Biochemist: The target is a MoaD/ThiS family protein from unclassified Anaerolineae.

Target sequence: MNVNFYATLRLITGKKTVSLDHLPDGVTVREVLEECFKLYPALRAELMKNDQEMLGHVHFFVNGRDVPYLPDVLETRISRSDKLDVFPAVGGGSGWGNGW

Starting antibody Fv, numbered sequentially along each chain: VH: QVQLVQSGAEVKETGESLNISCKVSGNNFNAQIFSWVRQMPGNGLEWMGRINVSKSKTNYRPSFQGHVTISADKSTSTAYLQWRSLKASDTAMYYCARVSHLLSSSGTIFELIDIWGQGTMVTVSS VL: EIVMTQSPLTLPVTPGAPASISCRSSQSLVDSNGDNYLDWYLQKPGQSPQLLIYLASNRFSGVPDRFSGSGSGTDFTLKISRVEAEDVGVYYCMQAYEGFDFGQGTRLEIK

Predicted starting complex, target first:
Amino acid sequence: MNVNFYATLRLITGKKTVSLDHLPDGVTVREVLEECFKLYPALRAELMKNDQEMLGHVHFFVNGRDVPYLPDVLETRISRSDKLDVFPAVGGGSGWGNGW
Amino acid sequence: QVQLVQSGAEVKETGESLNISCKVSGNNFNAQIFSWVRQMPGNGLEWMGRINVSKSKTNYRPSFQGHVTISADKSTSTAYLQWRSLKASDTAMYYCARVSHLLSSSGTIFELIDIWGQGTMVTVSS
Amino acid sequence: EIVMTQSPLTLPVTPGAPASISCRSSQSLVDSNGDNYLDWYLQKPGQSPQLLIYLASNRFSGVPDRFSGSGSGTDFTLKISRVEAEDVGVYYCMQAYEGFDFGQGTRLEIK
């Protein structure tokens, strides 16, 4: 499965897409993150508040849906065909409902 | 499934205070954003303001600034809308609503309202 | 604040007929990536609003394919290809470009 990293996270990974082809269908978001942290230990501080929670402004999208808004959060199960996109805490828009 | 469950209907008089609640079932309340939307009798929807729980940051439509207070209690997973002094024109249905982040096909992070509470009817008699 | 203007305000429709609702914004809702920050909601009688369309043309999960959205910039349209009895309610457009502003609503009625 492929995990896409954006913005300053690419400074850590050196590339947009990290391939985790050894992970089977049905792994959790947490398990995907731990594999990424094995490869790129510096990612942990950029993405995690603690061992249980992501930082409040970090986004992990599963097919365009942000993990904090999914019922199972980090225990959300991933298919190998799912599109995974990870963003660091970036500034929001300037409007009344954008990026705040 | 995530649900937003609002407090019951209120019948109040002008000048009274009121605090209505929106309890969020499910995980991760602290990472979420909640809006309040007013619907006056026979009228359309009006966004009032929102709270970003993780940032403890509120934003108000200017017409509501100073008239209402939006807050959240992380320990009870509850968002609040509060008046210190109700007006007759505050008679309305009030919805809490979750604002979620999505990623567009063009790579833009955007916001939408994906889940609504059942509404709280507030009646203010003069 | 962006003024959102819907037309018509009341739309009587024969069952099975198409319906079209117009929404215009007082300023452009397009960002530099070409995304149009215009959403459509339906409020059925006695119910909370529900999301139908986001970013002008994307159907939300579970929304029937008879609903479609189009438009760009300041002019947007919601279409229902074949109106069913369950489609009765008030339709709202909402801009999400800068804050949230709703249109005044279009009441769809079966005649």

Structural biologist: The structures and binding changes we discuss are computational predictions, not experimental observations.

Biochemist: The first candidate changes VH serine 54 to alanine and VL tyrosine 37 to arginine. What happens?

Structural biologist: Predicted binding is about the same, so the starting design remains the current lead. VH Ser54 only grazes target Gly56, and alanine has no steady partner. Neither side chain at VL 37 holds a contact. The pose shifts, and VH Asn52 and Lys55 leave target Trp100 while VH Trp47 meets it.

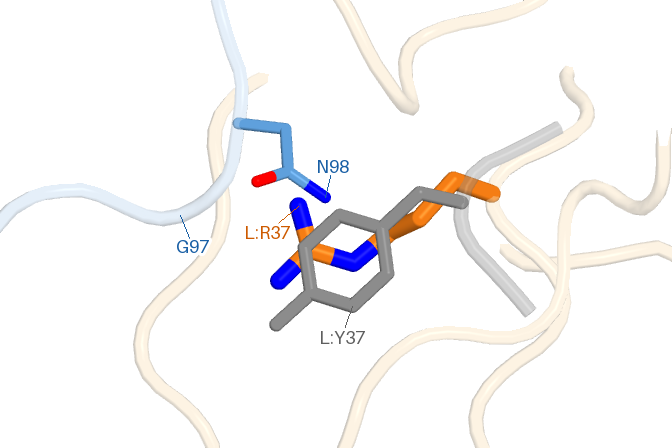
VL tyrosine 37 to arginine, with the old side chain in gray, the new one in orange, and target Gly97 and Asn98 in blue. Here and below, any dashes link polar atoms that lie close in one sampled model; some don't hold up in repeat predictions, and the text doesn't count them.

Biochemist: What about VH glutamine 32 to glutamate with VH leucine 103 to valine?

Structural biologist: Predicted affinity falls sharply, and both swaps are dropped. In the current lead, VH Gln32 hydrogen-bonds to the backbone of target Pro68 and rests against Tyr69. VH Leu103, in CDR-H3, lies across target Phe61, Gly64, Asp85 and Phe87. Valine may be too short to cover that patch, or glutamate's charge may be unwelcome, but no reliable pose emerges to check either idea.

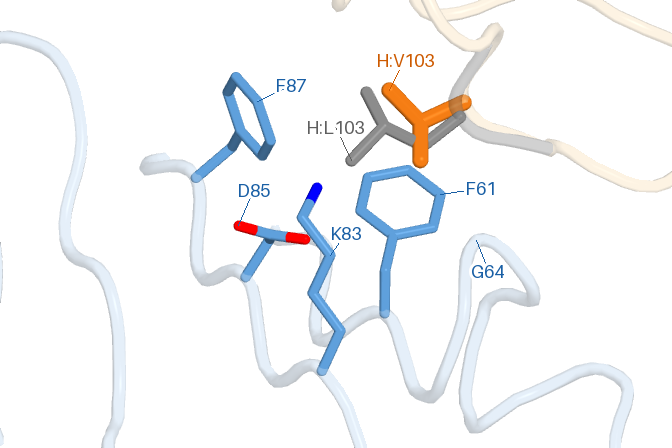
VH leucine 103 to valine beside target Phe61, Gly64, Asp85 and Phe87.

Biochemist: And VL tyrosine 97 to leucine?

Structural biologist: Predicted affinity hardly moves, so tyrosine stays. Neither residue at this CDR-L3 position engages the target steadily. VH Asn52 again loses target Trp100, at no apparent cost.

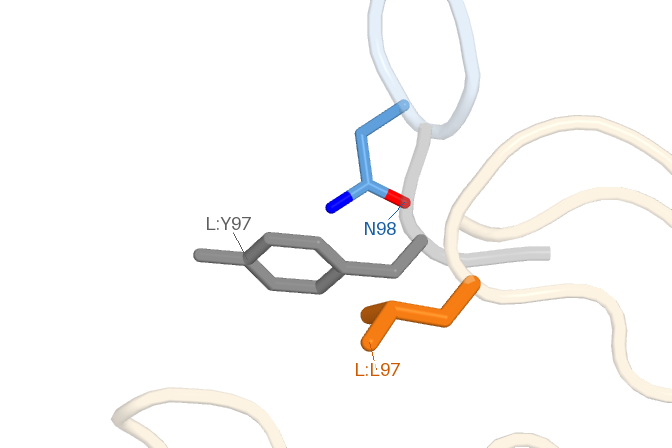
VL tyrosine 97 to leucine, shown with target Asn98.

Biochemist: Suppose the swap is VL tyrosine 97 to phenylalanine.

Structural biologist: Predicted binding is again level, and the current lead stands. The ring finds no steady partner with or without its hydroxyl. Target Trp100 trades VH Arg50, Asn52 and Lys55 for VH Trp47, suggesting that the target's glycine-rich tail can settle in several comparable ways.

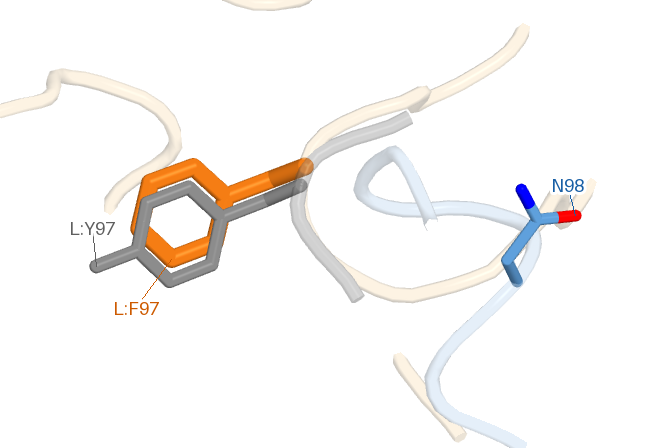
VL tyrosine 97 to phenylalanine, shown with target Asn98.

Biochemist: How does VH asparagine 52 to arginine fare alongside VL glutamate 98 to arginine?

Structural biologist: Predicted binding is stronger, and this becomes the current lead. VH Asn52 touches target Trp100, whereas the longer arginine lies against target His57. At VL 98, faint contacts move from target Gly95 and Trp96 to Gly97 and Trp100. VH Arg50 and Lys55 also release that Trp100. The new histidine contact or the charge reversal near the tail could help, but their effects cannot be separated here.

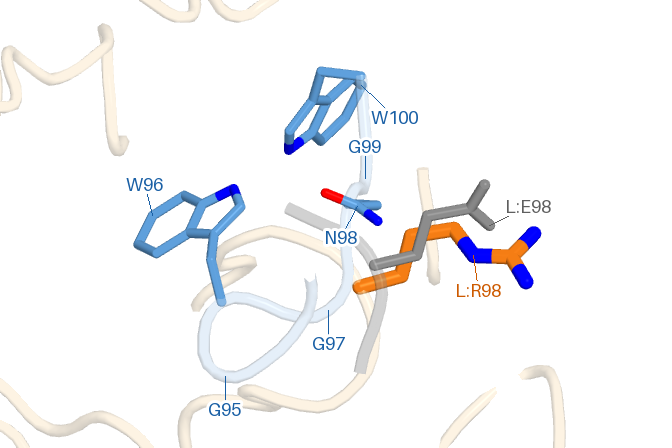
VL glutamate 98 to arginine beside the target stretch from Gly95 to Trp100.

Biochemist: On that background, what of VH leucine 103 to valine with VL phenylalanine 100 to tyrosine?

Structural biologist: Predicted binding is much weaker, so neither is kept. VH Leu103 normally covers target Phe61 and Phe87, and VL Phe100 sits against target Trp96. This candidate has no trustworthy pose. A second setback involving valine casts suspicion on shortening the leucine, although another swap accompanies it both times.

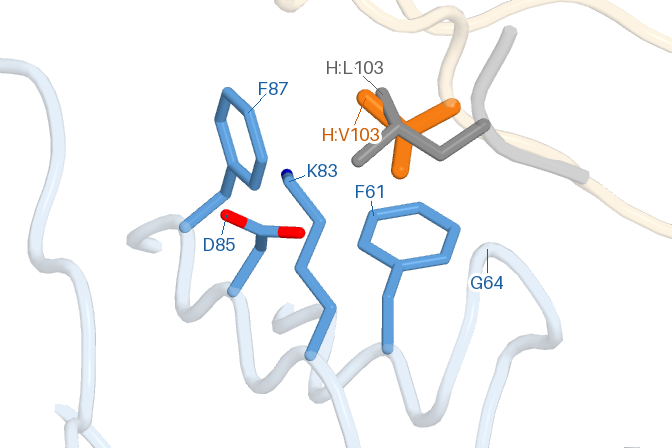
VH leucine 103 to valine among target Phe61, Gly64, Lys83, Asp85 and Phe87.

Biochemist: Take VH isoleucine 109 to tyrosine and VL arginine 98 to asparagine.

Structural biologist: There is a large fall in predicted affinity, and the pair is discarded. VH Ile109 nestles against target His59, Phe61 and Phe87, while VL Arg98 only brushes the tail. A bulky, polar-tipped tyrosine may not fit that strand surface, but the new pose is too uncertain to assign blame.

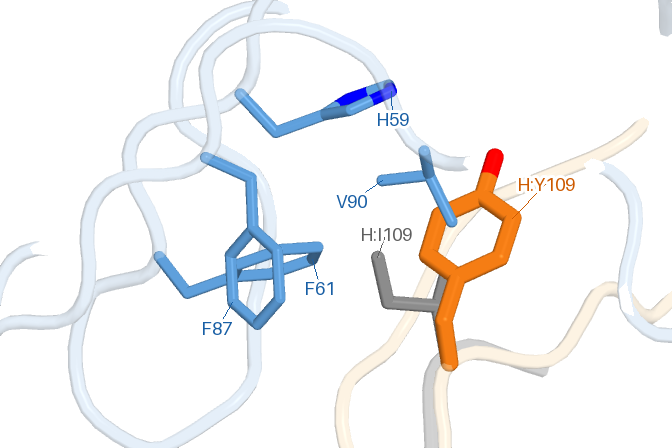
VH isoleucine 109 to tyrosine with target His59, Phe61, Phe87 and Val90.

Biochemist: What comes of VH serine 54 to arginine plus VH valine 99 to isoleucine?

Structural biologist: Predicted affinity rises, and both join the current lead. Where serine has no steady contact, VH Arg54 forms a salt bridge with target Glu53, though it also approaches the positive target Lys49. VH Ile99 keeps valine's backbone hydrogen bond to target Tyr69 and, being larger, reaches target Trp96. Either added contact might contribute.

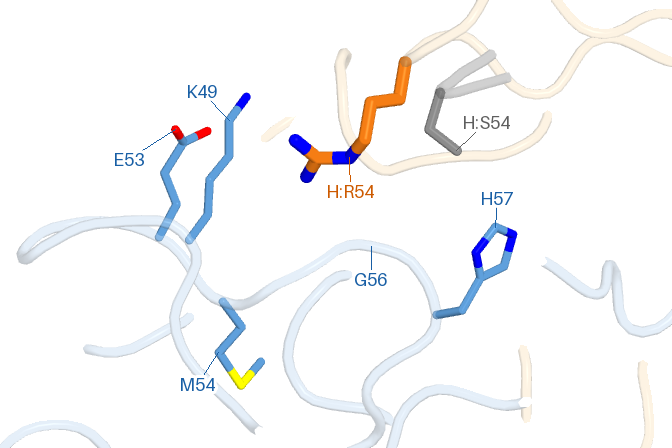
VH serine 54 to arginine with target Lys49, Glu53, Gly56 and His57.

Biochemist: And VH arginine 52 to lysine by itself?

Structural biologist: Predicted binding is essentially unchanged, so arginine remains. Lysine keeps the charge but gives up both the hydrogen bond and the packing with target His57, and VH Ile99 loses its bond to target Tyr69. Those contacts appear to be worth little here.

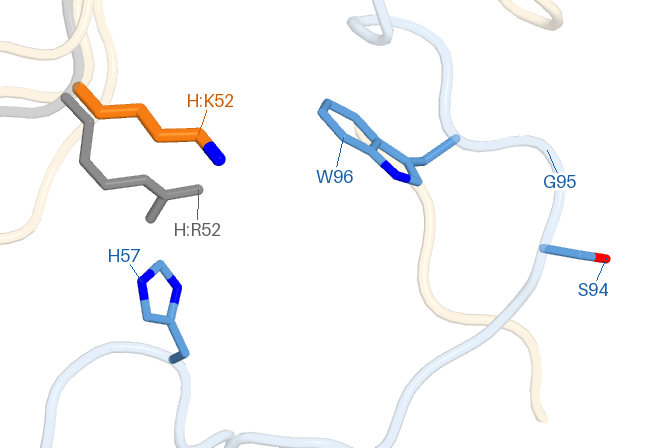
VH arginine 52 to lysine with target His57, Ser94, Gly95 and Trp96.

Biochemist: How about VL arginine 98 to tyrosine and VL phenylalanine 100 to leucine?

Structural biologist: This candidate is predicted to bind more weakly and is set aside. In the current lead, VL Arg98 now lies along target Asn98 and Gly99, whereas tyrosine merely skims Gly99 and Trp100. VL Leu100 still meets target Trp96, though without an aromatic ring. A looser fit to the tail at either position could be responsible.

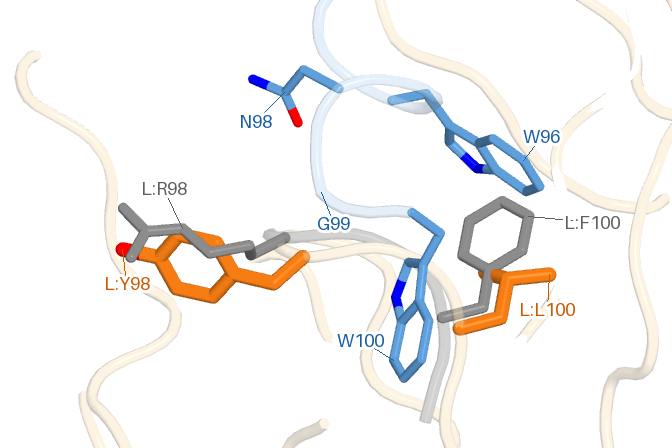
VL arginine 98 to tyrosine and phenylalanine 100 to leucine with target Trp96, Asn98, Gly99 and Trp100.

Biochemist: What does VL arginine 98 to leucine do alone?

Structural biologist: Predicted affinity falls, so arginine is retained. Its packing against target Asn98 and Gly99 gives way to glancing contacts with Asn98 and Trp100. VH Arg50, Arg52 and Arg54 also lose interactions with target Trp96, His57 and Glu53, respectively. This single swap isolates VL 98, where a long, positive side chain seems to suit the polar tail better than a hydrophobic one.

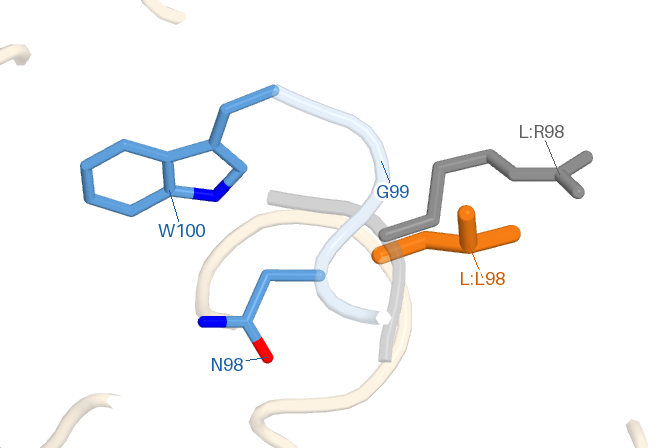
VL arginine 98 to leucine beside target Asn98, Gly99 and Trp100.

Biochemist: Consider VH leucine 102 to glycine with VL tyrosine 37 to isoleucine.

Structural biologist: Predicted binding holds steady, and the current lead is unchanged. VH Leu102 leans on target Arg65, while glycine only grazes target Phe61 and Gly64. VH His101 loses target Tyr69, and VL 37 still has no steady partner. The leucine side chain at VH 102 looks dispensable despite sitting in the interface.

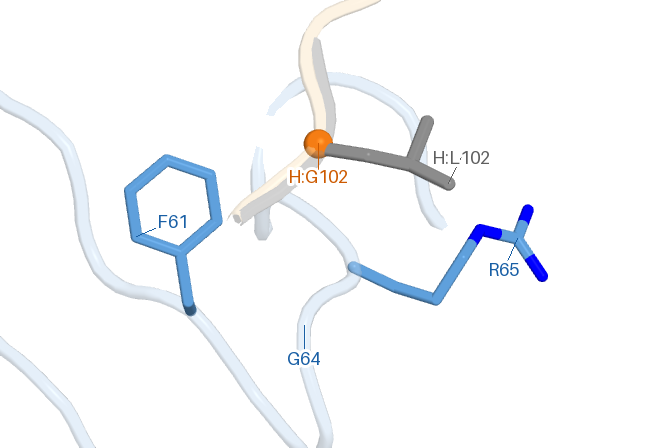
VH leucine 102 to glycine with target Phe61, Gly64 and Arg65.

Biochemist: What follows from VH serine 100 to glycine and VH aspartate 114 to glutamate?

Structural biologist: Predicted binding is far weaker, and neither goes forward. The longer VH Glu114 turns a faint contact with target Arg65 into a salt bridge, but VH Gly100 largely loses serine's contact with target Tyr69. VH Asn27 loses its hydrogen bond to target Pro71, and VH Arg54 its salt bridge. Glycine may loosen CDR-H3, although either swap could be at fault.

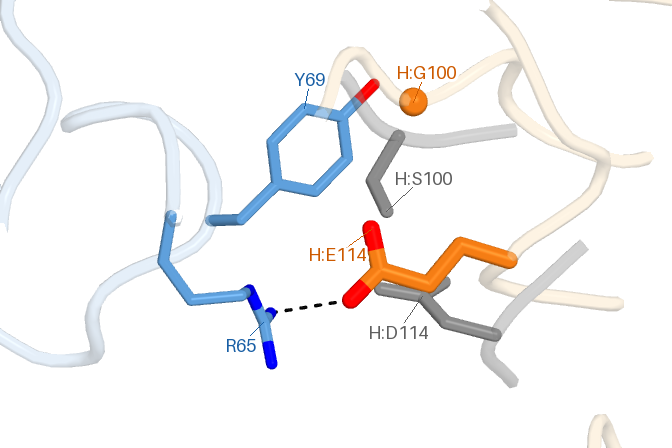
VH aspartate 114 to glutamate and serine 100 to glycine with target Arg65 and Tyr69.

Biochemist: And VH glutamine 32 to phenylalanine with VH serine 100 to asparagine?

Structural biologist: Predicted affinity is much as before, so the pair is not adopted. Both positions stay against target Tyr69, though phenylalanine cannot make glutamine's hydrogen bond to target Pro68. The same VH Asn27 and Arg54 interactions disappear as in the previous candidate, so their loss alone probably does not explain that fall.

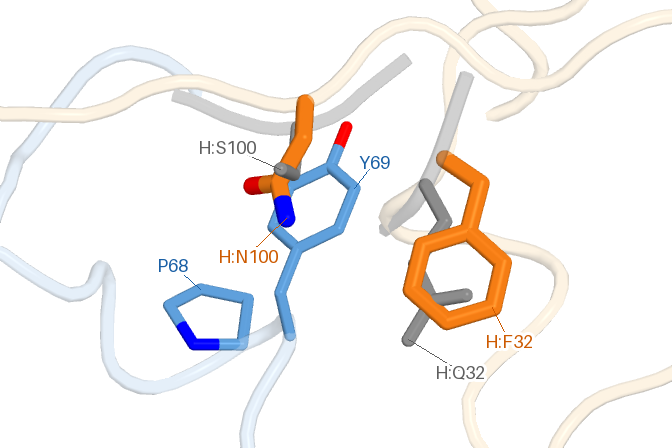
VH glutamine 32 to phenylalanine and serine 100 to asparagine with target Pro68 and Tyr69.

Biochemist: What is the effect of VH histidine 101 to valine?

Structural biologist: It makes predicted binding stronger and enters the current lead. Histidine touches target His59, Asp66 and Tyr69; valine keeps Tyr69 and picks up Phe61. A compact hydrophobic group plausibly fits better against those rings. VH Ala31 now meets target Pro68, and the VH Ile33 backbone bonds to target Tyr69. The gain comes despite losing the VH Arg52 hydrogen bond and the VH Arg54 salt bridge.

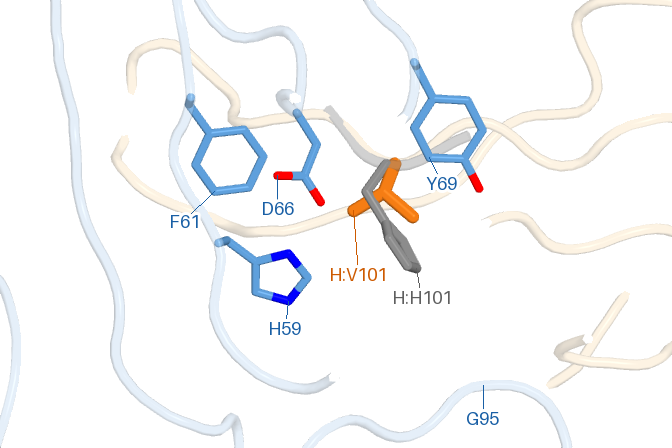
VH histidine 101 to valine among target His59, Phe61, Asp66 and Tyr69.

Biochemist: How do VH arginine 50 to tyrosine and VL phenylalanine 100 to tyrosine fare?

Structural biologist: Predicted affinity falls steeply, and both are left behind. VH Tyr50 contacts target Trp96 more fully than arginine does, and VL Tyr100 keeps phenylalanine's contact with it. Elsewhere, VH Val101 gains target Asp66, while VH Ala31, Ile33 and Leu102 lose interactions with target Pro68, Tyr69 and Arg65. These mixed changes give no clear explanation, though VL Tyr100 now features in two large setbacks.

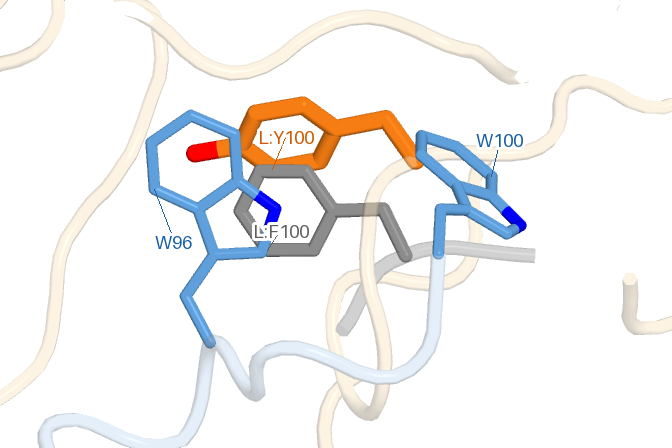
VL phenylalanine 100 to tyrosine beside target Trp96 and Trp100.

Biochemist: What about VH asparagine 27 to aspartate with VL glycine 99 to glutamate?

Structural biologist: Much weaker binding is predicted, so the current lead stays. Aspartate cannot donate asparagine's hydrogen bond to the target Pro71 backbone. VL Glu99 presses against target Trp96, which glycine only brushes. VH Ile33 and Ile99 lose their bonds to target Tyr69, and VH Leu103 its packing with target Gly64. Added negative charge or bulk may unsettle the wider interface.

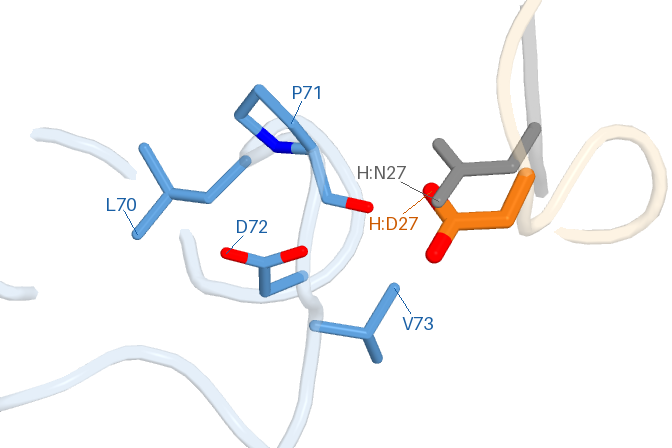
VH asparagine 27 to aspartate with target Leu70, Pro71, Asp72 and Val73.

Biochemist: Which design comes out best overall?

Structural biologist: The one carrying VH Arg52, Arg54, Ile99 and Val101 with VL Arg98. Its predicted binding is far stronger than the starting design's, and its interface is modelled with confidence.

Final sequence: VH: QVQLVQSGAEVKETGESLNISCKVSGNNFNAQIFSWVRQMPGNGLEWMGRIRVRKSKTNYRPSFQGHVTISADKSTSTAYLQWRSLKASDTAMYYCARISVLLSSSGTIFELIDIWGQGTMVTVSS VL: EIVMTQSPLTLPVTPGAPASISCRSSQSLVDSNGDNYLDWYLQKPGQSPQLLIYLASNRFSGVPDRFSGSGSGTDFTLKISRVEAEDVGVYYCMQAYRGFDFGQGTRLEIK

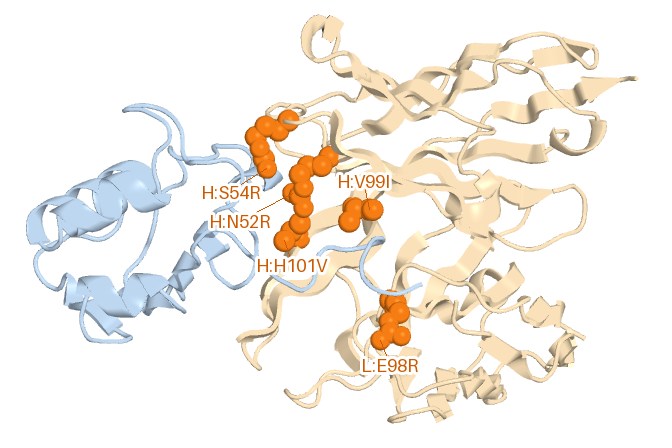
The whole final complex, with the target in pale blue, the binder in pale orange and side chains that differ from the start as orange spheres.

Biochemist: So what does this target want from a binder?

Structural biologist: The predictions favor aliphatic CDR-H3 side chains on the strand surface around target His59, Phe61 and Phe87, supplied by VH Val101, Leu103 and Ile109. Only the valine's benefit is isolated by a single swap. They also favor enclosing target Pro68 and Tyr69 with packing and backbone hydrogen bonds from VH Asn28, 31 to 33 and 98 to 101. At the target's tail, the preference is for a long, positive arginine at VL 98, with aromatic VL Phe100 and VH Trp47 against target Trp96. The arginines at VH 52 and 54 arrive in favorable pairs, but their polar contacts appear expendable.

The predictions argue against leucine at VL 98. With less certainty, because the swaps come in pairs, they discourage shortening VH Leu103, enlarging VH Ile109, glycine at VH 100, tyrosine at VH 50 or VL 100, and new acidic residues at VH 27, VH 32 or VL 99. Overall, they appear to favor a close fit around the target's aromatic rings over an extra salt bridge.